# Reshaping a minibinder for an AbiEi antitoxin domain protein

The target is a bacterial protein containing an AbiEi antitoxin C-terminal domain; the sequence used here may be just one domain of it.

Target sequence: MHTEMPDIVDTMWFARKDLGLRYPRAAAHRLAQKGELVRLKQGLYIRADRAQDLYVRGQAANRLYGPSYVSFAWALRFYRLIPEDVPHLTSATFKKGKTKRFDTPIGSFFYHDVPQAAYPLSLTFAKDGKKRFLIASPEKALCDELYLKPPLRALKDIPALLFDDMRLDEADFFALDQELLRSLTGAYRSTTLRTFARFLEKKNDRCSSTSL

The starting design, a helical minibinder of 73 residues: MTIVEKIRELLKILKGIAKAHPELKEFKKLVENFEKNFKEIKEELGPNHPEYETFFLMVKNKVKAYFEKLRKQ

The two are predicted to dock like this:
């Protein structure tokens, strides 16, 4: 009769009538006290034996605060575009008007607004079997990350930002969909993204004038 | 209408378009993928989960992008 507990559960899962629990919130709390669940926030839990799985962590991020999608430095690392592990899971929101932070036993989750016009663009699912979570495409994650950077006006400083500060590999960067990158920049109304768009235009003109 | 009902209605419309235009094989695959994802999300979530709103926006954006690309051909 007992349904296998999913990797992430909420109070509604414990309140299912086929479980027959008289006190669903107390049952979830008790499992957390036993170390079988890790509480992420009131009413939301992750199985302790699944908490290190990147796809389960990504799904947790989608559920913890929304609507949202995984993006920024954590997504760039997930795609292996940057070399250093990112200790905090980073997600994008829109129209929240603030940065949101959740400190949990499995790490911190951060939520940053992007412009409403940029929010729905170039999103996808990261999948591993039945596990899935909403994430920005590699190109979108890069634009979202650049959106968080301080204003950068000088075109000549873009390569240092990308390849020295962020430590993107140049070959991986130029293997990204360059037309998609250009099309995304306009949705942000950001000084840095405008400078980045000009960088993309200049590289396209010099390197691919015969391939356009 | 709930967000789940909005998604259901959108997918119904998209299925109708795919039926009416069998030559659009890539579009049919796109719609089938949306239906598969929607089914899997519903099996794991309650009716008011915030993931539904982002899924709805994603479907709309991908359909818009598909027809914009098609028009340029």
């Amino acid at each position: 009769m007992h349904t296998e507990m999913p990797d992430i559960v909420d109070t509604m899962w414990f309140a299912r009538k086929d479980l027959g629990l008289r006190y669903p919130r107390a049952a979830a709390h008790r499992l957390a006290q036993k170390g079988e669940l890790v509480r992420l926030k009131q009413g939301l839990y992750i199985r302790a034996d699944r908490a290190q799985d990147l796809y389960v962590r990504g799904q947790a991020a989608n559920r913890l605060y929304g609507p949202s999608y995984v993006s920024f430095a954590w997504a760039l690392r997930f795609y292996r575009l940057i070399p250093e592990d990112v200790p905090h899971l980073t997600s994008a929101t829109f129209k929240k008007g603030k940065t949101k932070r959740f400190d949990t036993p499995i790490g911190s989750f951060f939520y940053h607004d992007v412009p409403q016009a940029a929010y729905p663009l170039s999103l996808t699912f990261a999948k591993d079997g039945k596990k899935r979570f909403l994430i920005a495409s590699p190109e979108k994650a890069l634009c979202d990350e650049l959106y968080l950077k301080p204003p950068l006006r000088a075109l000549k400083d873009i390569p240092a930002l990308l390849f020295d500060d962020m430590r993107l590999d140049e070959a991986d960067f130029f293997a990204l969909d360059q037309e998609l990158l250009r099309s995304l920049t306009g949705a942000y109304r950001s000084t840095t993204l405008r400078t980045f768009a000009r960088f993309l235009e200049k590289k396209n003109d010099r390197c691919s004038s015969t391939s356009l | 209408m709930t967000i789940v009902e909005k998604i259901r209605e959108l997918l119904k419309i998209l299925k109708g378009i795919a039926k009416a235009h069998p030559e659009l094989k890539e579009f049919k695959k796109l719609v089938e993928n949306f239906e598969k994802n929607f089914k899997e999300i519903k099996e794991e979530l309650g009716p008011n989960h915030p993931e539904y709103e982002t899924f709805f926006l994603m479907v709309k954006n991908k359909v818009k992008a598909y027809f914009e690309k098609l028009r340029k051909q």

The site on the target combines strand residues (Leu123, Phe125, Lys127, Arg132, Leu134) with helix residues (Asn62, Arg63, Tyr119) and loops around Pro67 and Pro120.

All structures and binding changes here come from a computational model's assessment of each interface, not from measurement. Each variant is built on and compared with the best design so far, called the reference.

## 1. What does p.Asn37Asp do?

Asn37, in the binder's second helix, rests against target Phe125 and hydrogen-bonds to Lys127.

Prediction: The substitution is computed to be favorable, and this variant becomes the reference. Asp37 keeps the Phe125 contact and forms salt bridges with target Lys127 and Arg132, while binder Pro50 gains contact with target Pro67. Aspartate probably suits this basic patch because it adds negative charge with little change in shape.

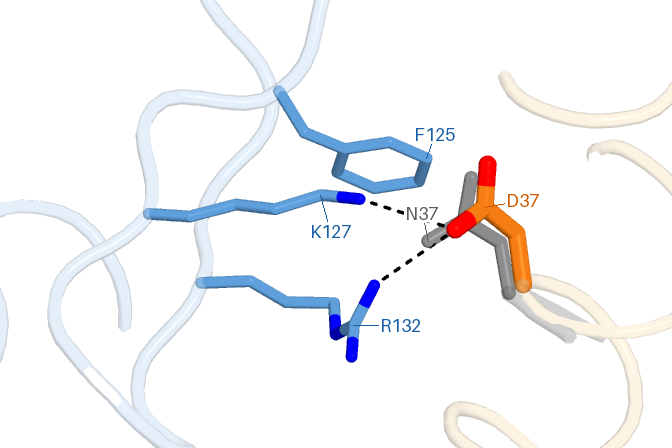
The p.Asn37Asp substitution, with the old side chain gray, the new one orange, and target Phe125, Lys127 and Arg132 blue. Each close-up shows one of several predicted models, with close polar atoms joined by dashes; only those that persist from model to model count as bonds in the text.

## 2. How does p.Asn61Val fare?

In the binder's third helix, Asn61 lies against target Pro120 and Leu121.

Prediction: Predicted binding is unchanged, so the reference stays. Valine touches the same pair, although binder Met58 loses contact with target Phe125. The amide seems dispensable here.

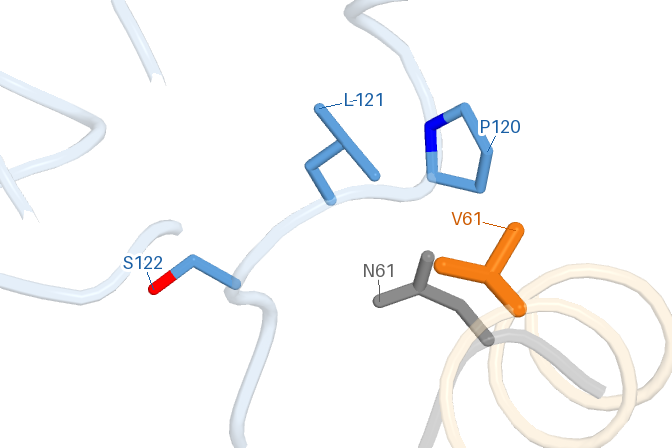
Binder p.Asn61Val beside target Pro120, Leu121 and Ser122.

## 3. What follows from p.Pro50Gln?

Binder Pro50 begins the third helix, touching target Gly66 and Pro67.

Prediction: The predicted effect is neutral, and proline stays. Gln50 hydrogen-bonds to the target backbone at Asn62, Arg63 and Gly66, and touches Tyr65 and Gly66. Those bonds may only repay the cost of taking a flexible, polar side chain out of water.

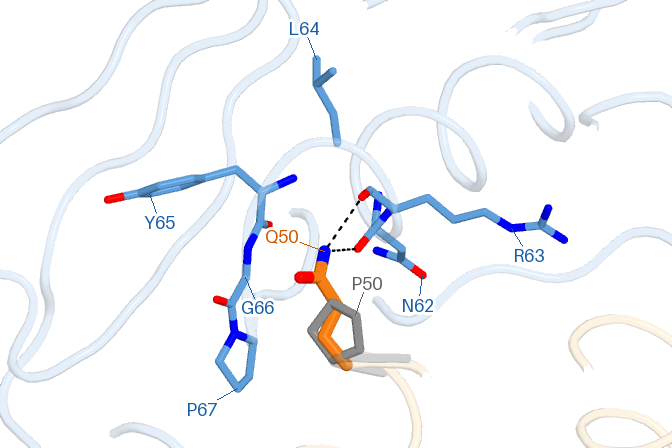
Binder p.Pro50Gln with the target stretch from Asn62 to Pro67.

## 4. What happens with p.Asp37Phe?

Binder Asp37 touches target Phe125 and pairs with Lys127 and Arg132. This variant puts an uncharged ring in its place.

Prediction: The substitution is predicted to weaken binding greatly and is dropped. Phe37 still meets target Phe125, but both salt bridges vanish, as does binder Pro50's contact with target Pro67. Phenylalanine offers neither aspartate's charge nor asparagine's hydrogen bond, which likely explains the loss.

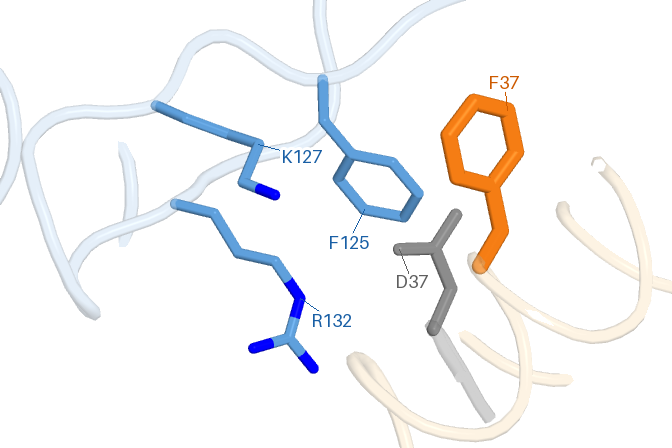
Binder p.Asp37Phe among target Phe125, Lys127 and Arg132.

## 5. What is the effect of p.Glu51Arg?

Glu51, in the binder's third helix, contacts target Asn62 and Leu134 and forms a salt bridge with Arg63.

Prediction: Predicted binding is sharply reduced, so glutamate stays. Arg51 retains the contacts with target Asn62 and Leu134 but loses the salt bridge. Reversing the charge near a target arginine is the probable cause.

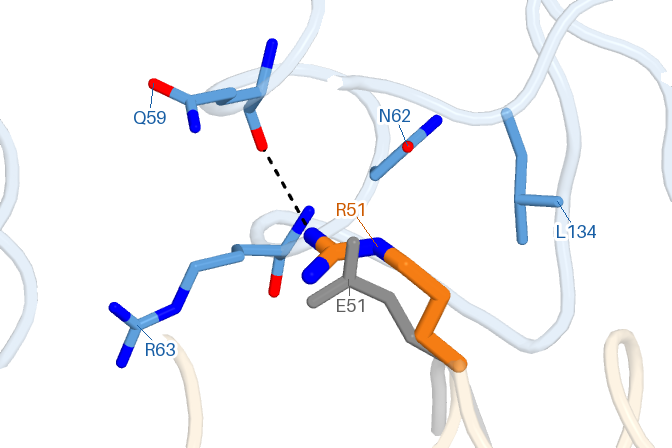
Binder p.Glu51Arg near target Gln59, Asn62, Arg63 and Leu134.

## 6. How does p.Ile41Trp compare?

Binder Ile41, in the second helix, leans on target Phe125.

Prediction: The predicted effect is positive, and Trp41 joins Asp37 in the reference. Tryptophan reaches target Arg132 and Leu134 as well as Phe125. Binder Glu44 and His49 gain hydrogen bonds to target Arg63, and binder Glu51 gains one to the backbone of target Ser68, while the Pro50 contact with target Pro67 lapses. Broader packing, these nearby adjustments, or both could be responsible.

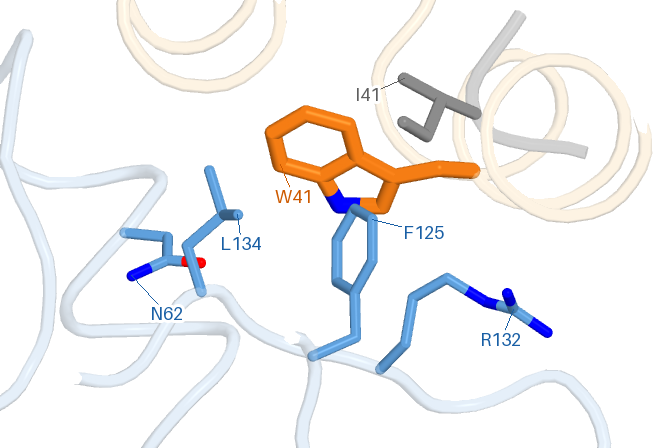
Binder p.Ile41Trp with target Asn62, Phe125, Arg132 and Leu134.

## 7. What do p.Asp37Lys, p.Glu44Ser and p.Glu51Val do together?

All three replace acidic binder residues. Asp37 touches target Phe125 and pairs with Lys127 and Arg132. Glu44, in the second helix, has a backbone hydrogen bond with target Arg63. Glu51 touches target Asn62 and Leu134 and hydrogen-bonds to Ser68.

Prediction: The combination is computed to be strongly unfavorable and is discarded. Lys37 sits near the like charge of target Lys127, and Ser44 and Val51 make no lasting contact. The binder shifts, and its Glu40, Trp41 and Leu45 each lose a contact. Lost charge complementarity is a plausible cause, though no single substitution can be blamed.

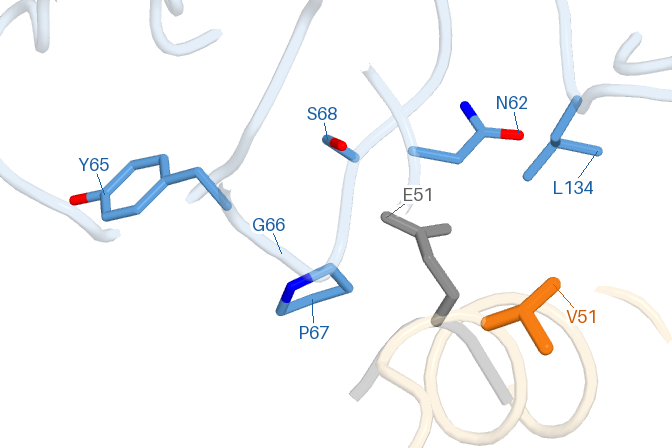
Binder p.Glu51Val with target Asn62, Tyr65 through Ser68, and Leu134.

## 8. What does p.Lys62Asn change?

Binder Lys62, in the third helix, hydrogen-bonds to the backbone of target Leu123.

Prediction: Predicted binding is about the same, and the reference stands. Asparagine preserves that bond, suggesting that lysine's charge and length are not required.

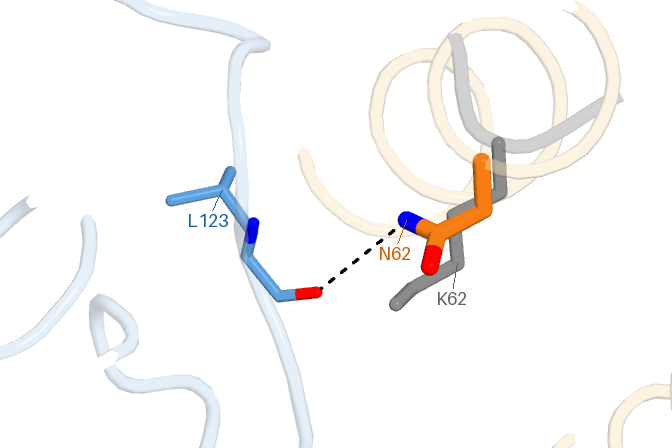
Binder p.Lys62Asn next to target Leu123.

## 9. How do p.Gly16Ala, p.Asn61Gln and p.Lys72Arg fare?

Binder Asn61 touches target Pro120 and Leu121. Gly16 in the binder's first helix and Lys72 in its third have no consistent target contact.

Prediction: The set is computed to be neutral and is not kept. Gln61 meets the same two residues, as valine does, while Ala16 and Arg72 remain unengaged, which may be why little changes.

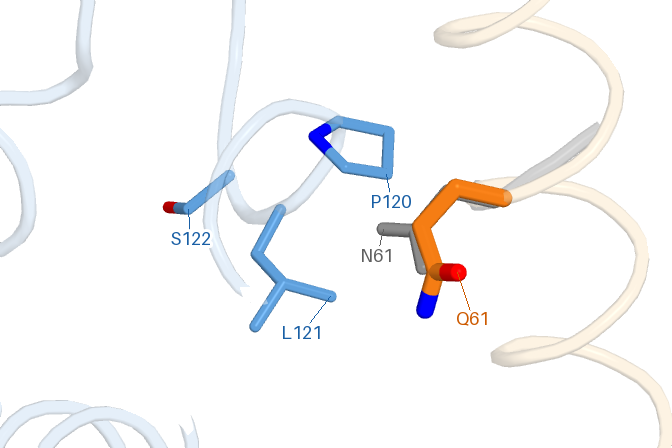
Binder p.Asn61Gln alongside target Pro120, Leu121 and Ser122.

## 10. What about p.Asn33Asp, p.Lys62Asn and p.Lys72Arg?

Of these binder residues, only Lys62 steadily engages the target, at the Leu123 backbone. Asn33 sits in the second helix and Lys72 near the chain's end.

Prediction: The predicted effect is negligible, leaving the reference in place. The backbone bond persists, and Asp33 and Arg72 find no stable partner. Extra negative charge seems to offer little without a basic residue to pair with.

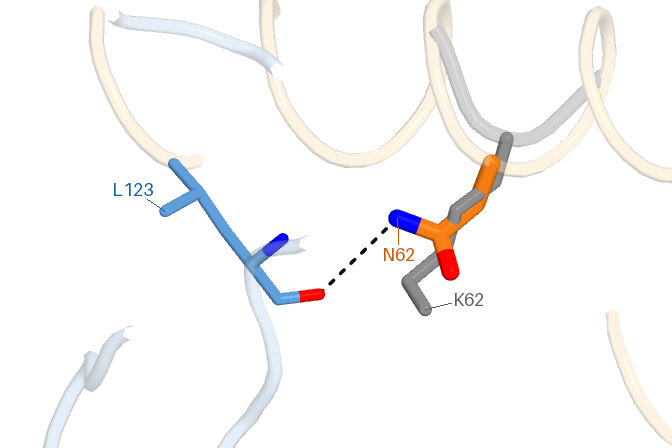
Binder p.Lys62Asn and target Leu123.

## 11. What comes of p.Glu40Leu, p.Trp41Leu and p.Lys62Asn?

In the binder's second helix, Glu40 lies against target Arg132 in a salt bridge, and Trp41 spans target Phe125, Arg132 and Leu134. Binder Lys62 bonds to the backbone of target Leu123.

Prediction: Together they are predicted to strengthen binding, and all three enter the reference. Leu40 lies against target Lys130 and Arg132, Leu41 touches only Phe125, and binder Asn62 keeps the backbone bond. Binder Glu44 now packs and forms a salt bridge with target Arg63, and binder Pro50 regains target Pro67. The three hydrogen bonds gained in variant 6 disappear.

Leucine may suit the nonpolar stems of lysine and arginine. Since p.Lys62Asn alone is neutral, the leucines probably matter, but their contributions cannot be separated.

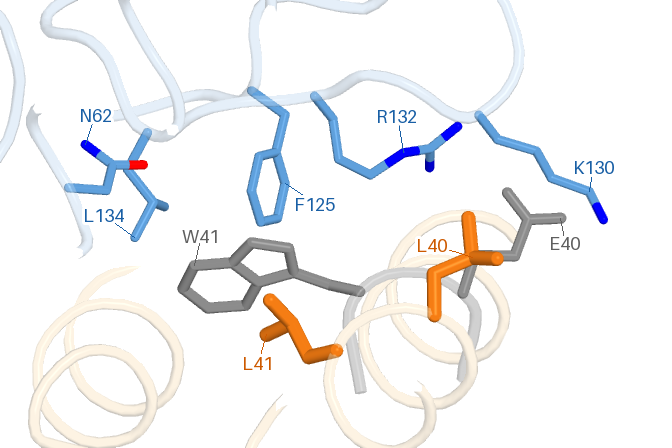
Binder p.Trp41Leu and p.Glu40Leu with target Asn62, Phe125, Lys130, Arg132 and Leu134.

## 12. What does p.Gly16Ala do alone?

Binder Gly16 lies in the first helix, without a regular target partner.

Prediction: Predicted binding is unchanged, and glycine stays. Alanine makes no lasting contact either. It generally stabilizes helices relative to glycine, but no benefit shows at this interface.

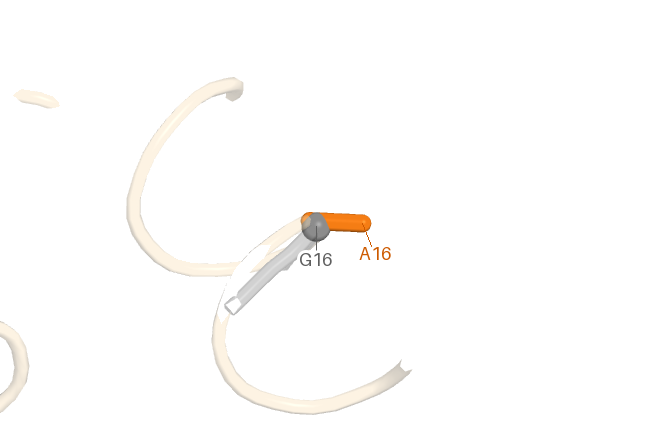
Binder p.Gly16Ala, with no target residue near enough to draw.

## 13. How does p.Glu53Met fare?

Glu53, in the binder's third helix, rests on target Pro67.

Prediction: The substitution is computed to be neutral and is left out. Methionine makes the same contact, so charge appears unimportant here.

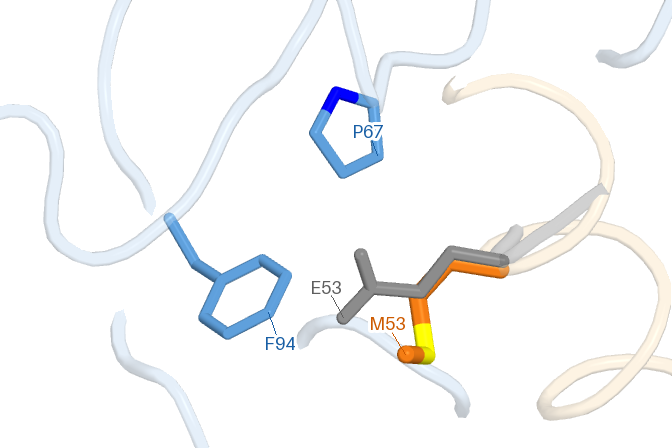
Binder p.Glu53Met near target Pro67 and Phe94.

## 14. What happens with p.Glu53Phe?

Here an aromatic ring replaces binder Glu53 beside target Pro67.

Prediction: Predicted binding holds level, and the reference keeps glutamate. Phe53 touches target Pro67 and Phe94, and binder Leu57 gains target Pro120. The contacts do not explain why this extra packing brings no gain.

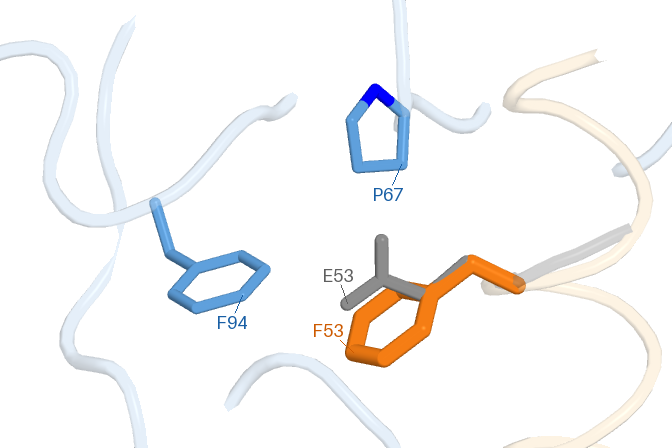
Binder p.Glu53Phe near target Pro67 and Phe94.

## 15. What follows from p.Lys36Glu?

Binder Lys36, in the second helix, holds its positive charge near target Arg132.

Prediction: The predicted effect is neutral, so lysine remains. Glutamate removes the like-charge pairing but only grazes Arg132, perhaps too peripheral a contact to matter.

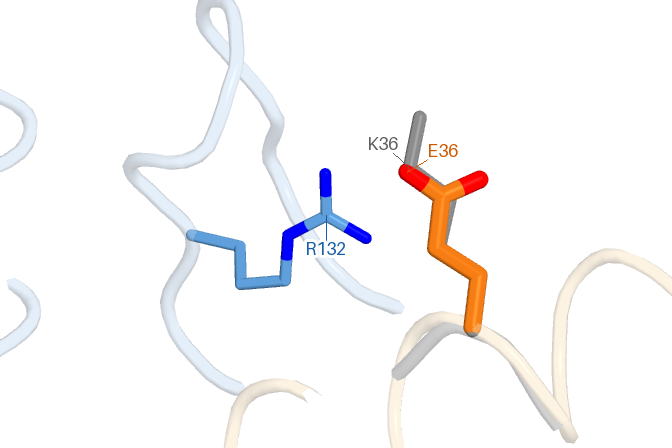
Binder p.Lys36Glu beside target Arg132.

## 16. How does p.Glu51Asp compare?

Binder Glu51 forms a salt bridge with target Arg63 and touches Leu134. Aspartate is one carbon shorter.

Prediction: Predicted binding is essentially unchanged, and the reference stands. Asp51 keeps both interactions, though binder Glu44 and Met58 lose packing against target Arg63 and Leu134, respectively. Alongside p.Glu51Arg, this suggests that charge matters more than exact length.

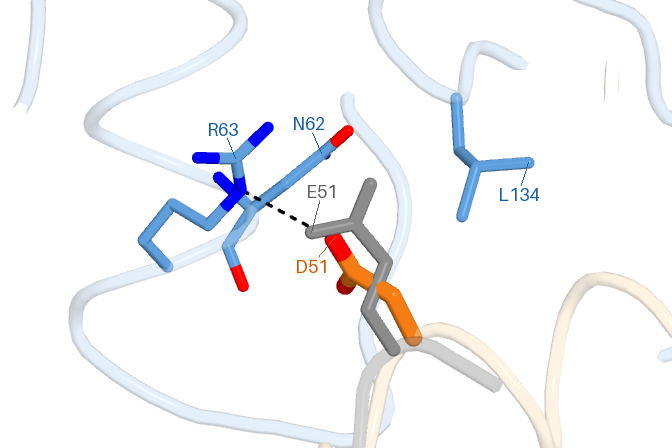
Binder p.Glu51Asp with target Asn62, Arg63 and Leu134.

## What this target wants from a binder

The best design overall carries p.Asn37Asp, p.Glu40Leu, p.Ile41Leu and p.Lys62Asn. Its predicted binding is greatly improved over the start, and its interface is modelled with confidence.

Final sequence: MTIVEKIRELLKILKGIAKAHPELKEFKKLVENFEKDFKLLKEELGPNHPEYETFFLMVKNNVKAYFEKLRKQ

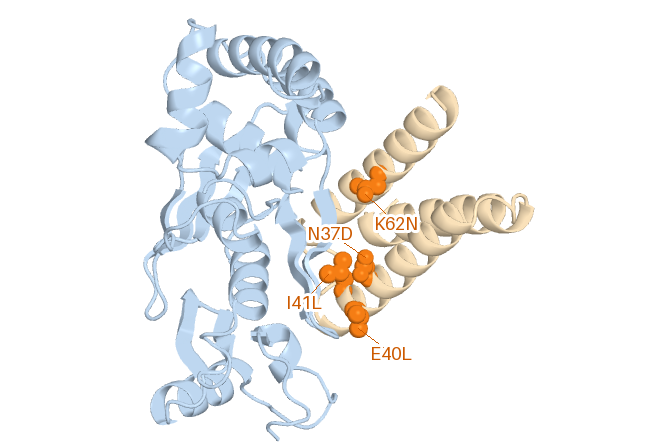
The final complex, with the target pale blue, the binder pale orange, and side chains that differ from the start as orange spheres.

The predictions favor two acidic anchors on the binder: aspartate at 37, facing target Lys127 and Arg132, and glutamate or aspartate at 51, facing target Arg63, which binder Glu44 also engages. Between the anchors they favor hydrophobic packing near target Phe125 and Arg132, from tryptophan at 41 or, better, leucines at 40 and 41, tested only together with binder Asn62.

Binder Thr54, Phe55, Leu57 and Met58 cover target Tyr119 and the strands, but are never varied, so their preferences remain unknown. Binder positions 36, 50, 53, 61 and 62 tolerate the replacements tried, and extra contacts there need not improve predicted binding. Above all, the predictions favor avoiding positive or nonpolar side chains in place of the acids at 37 and 51.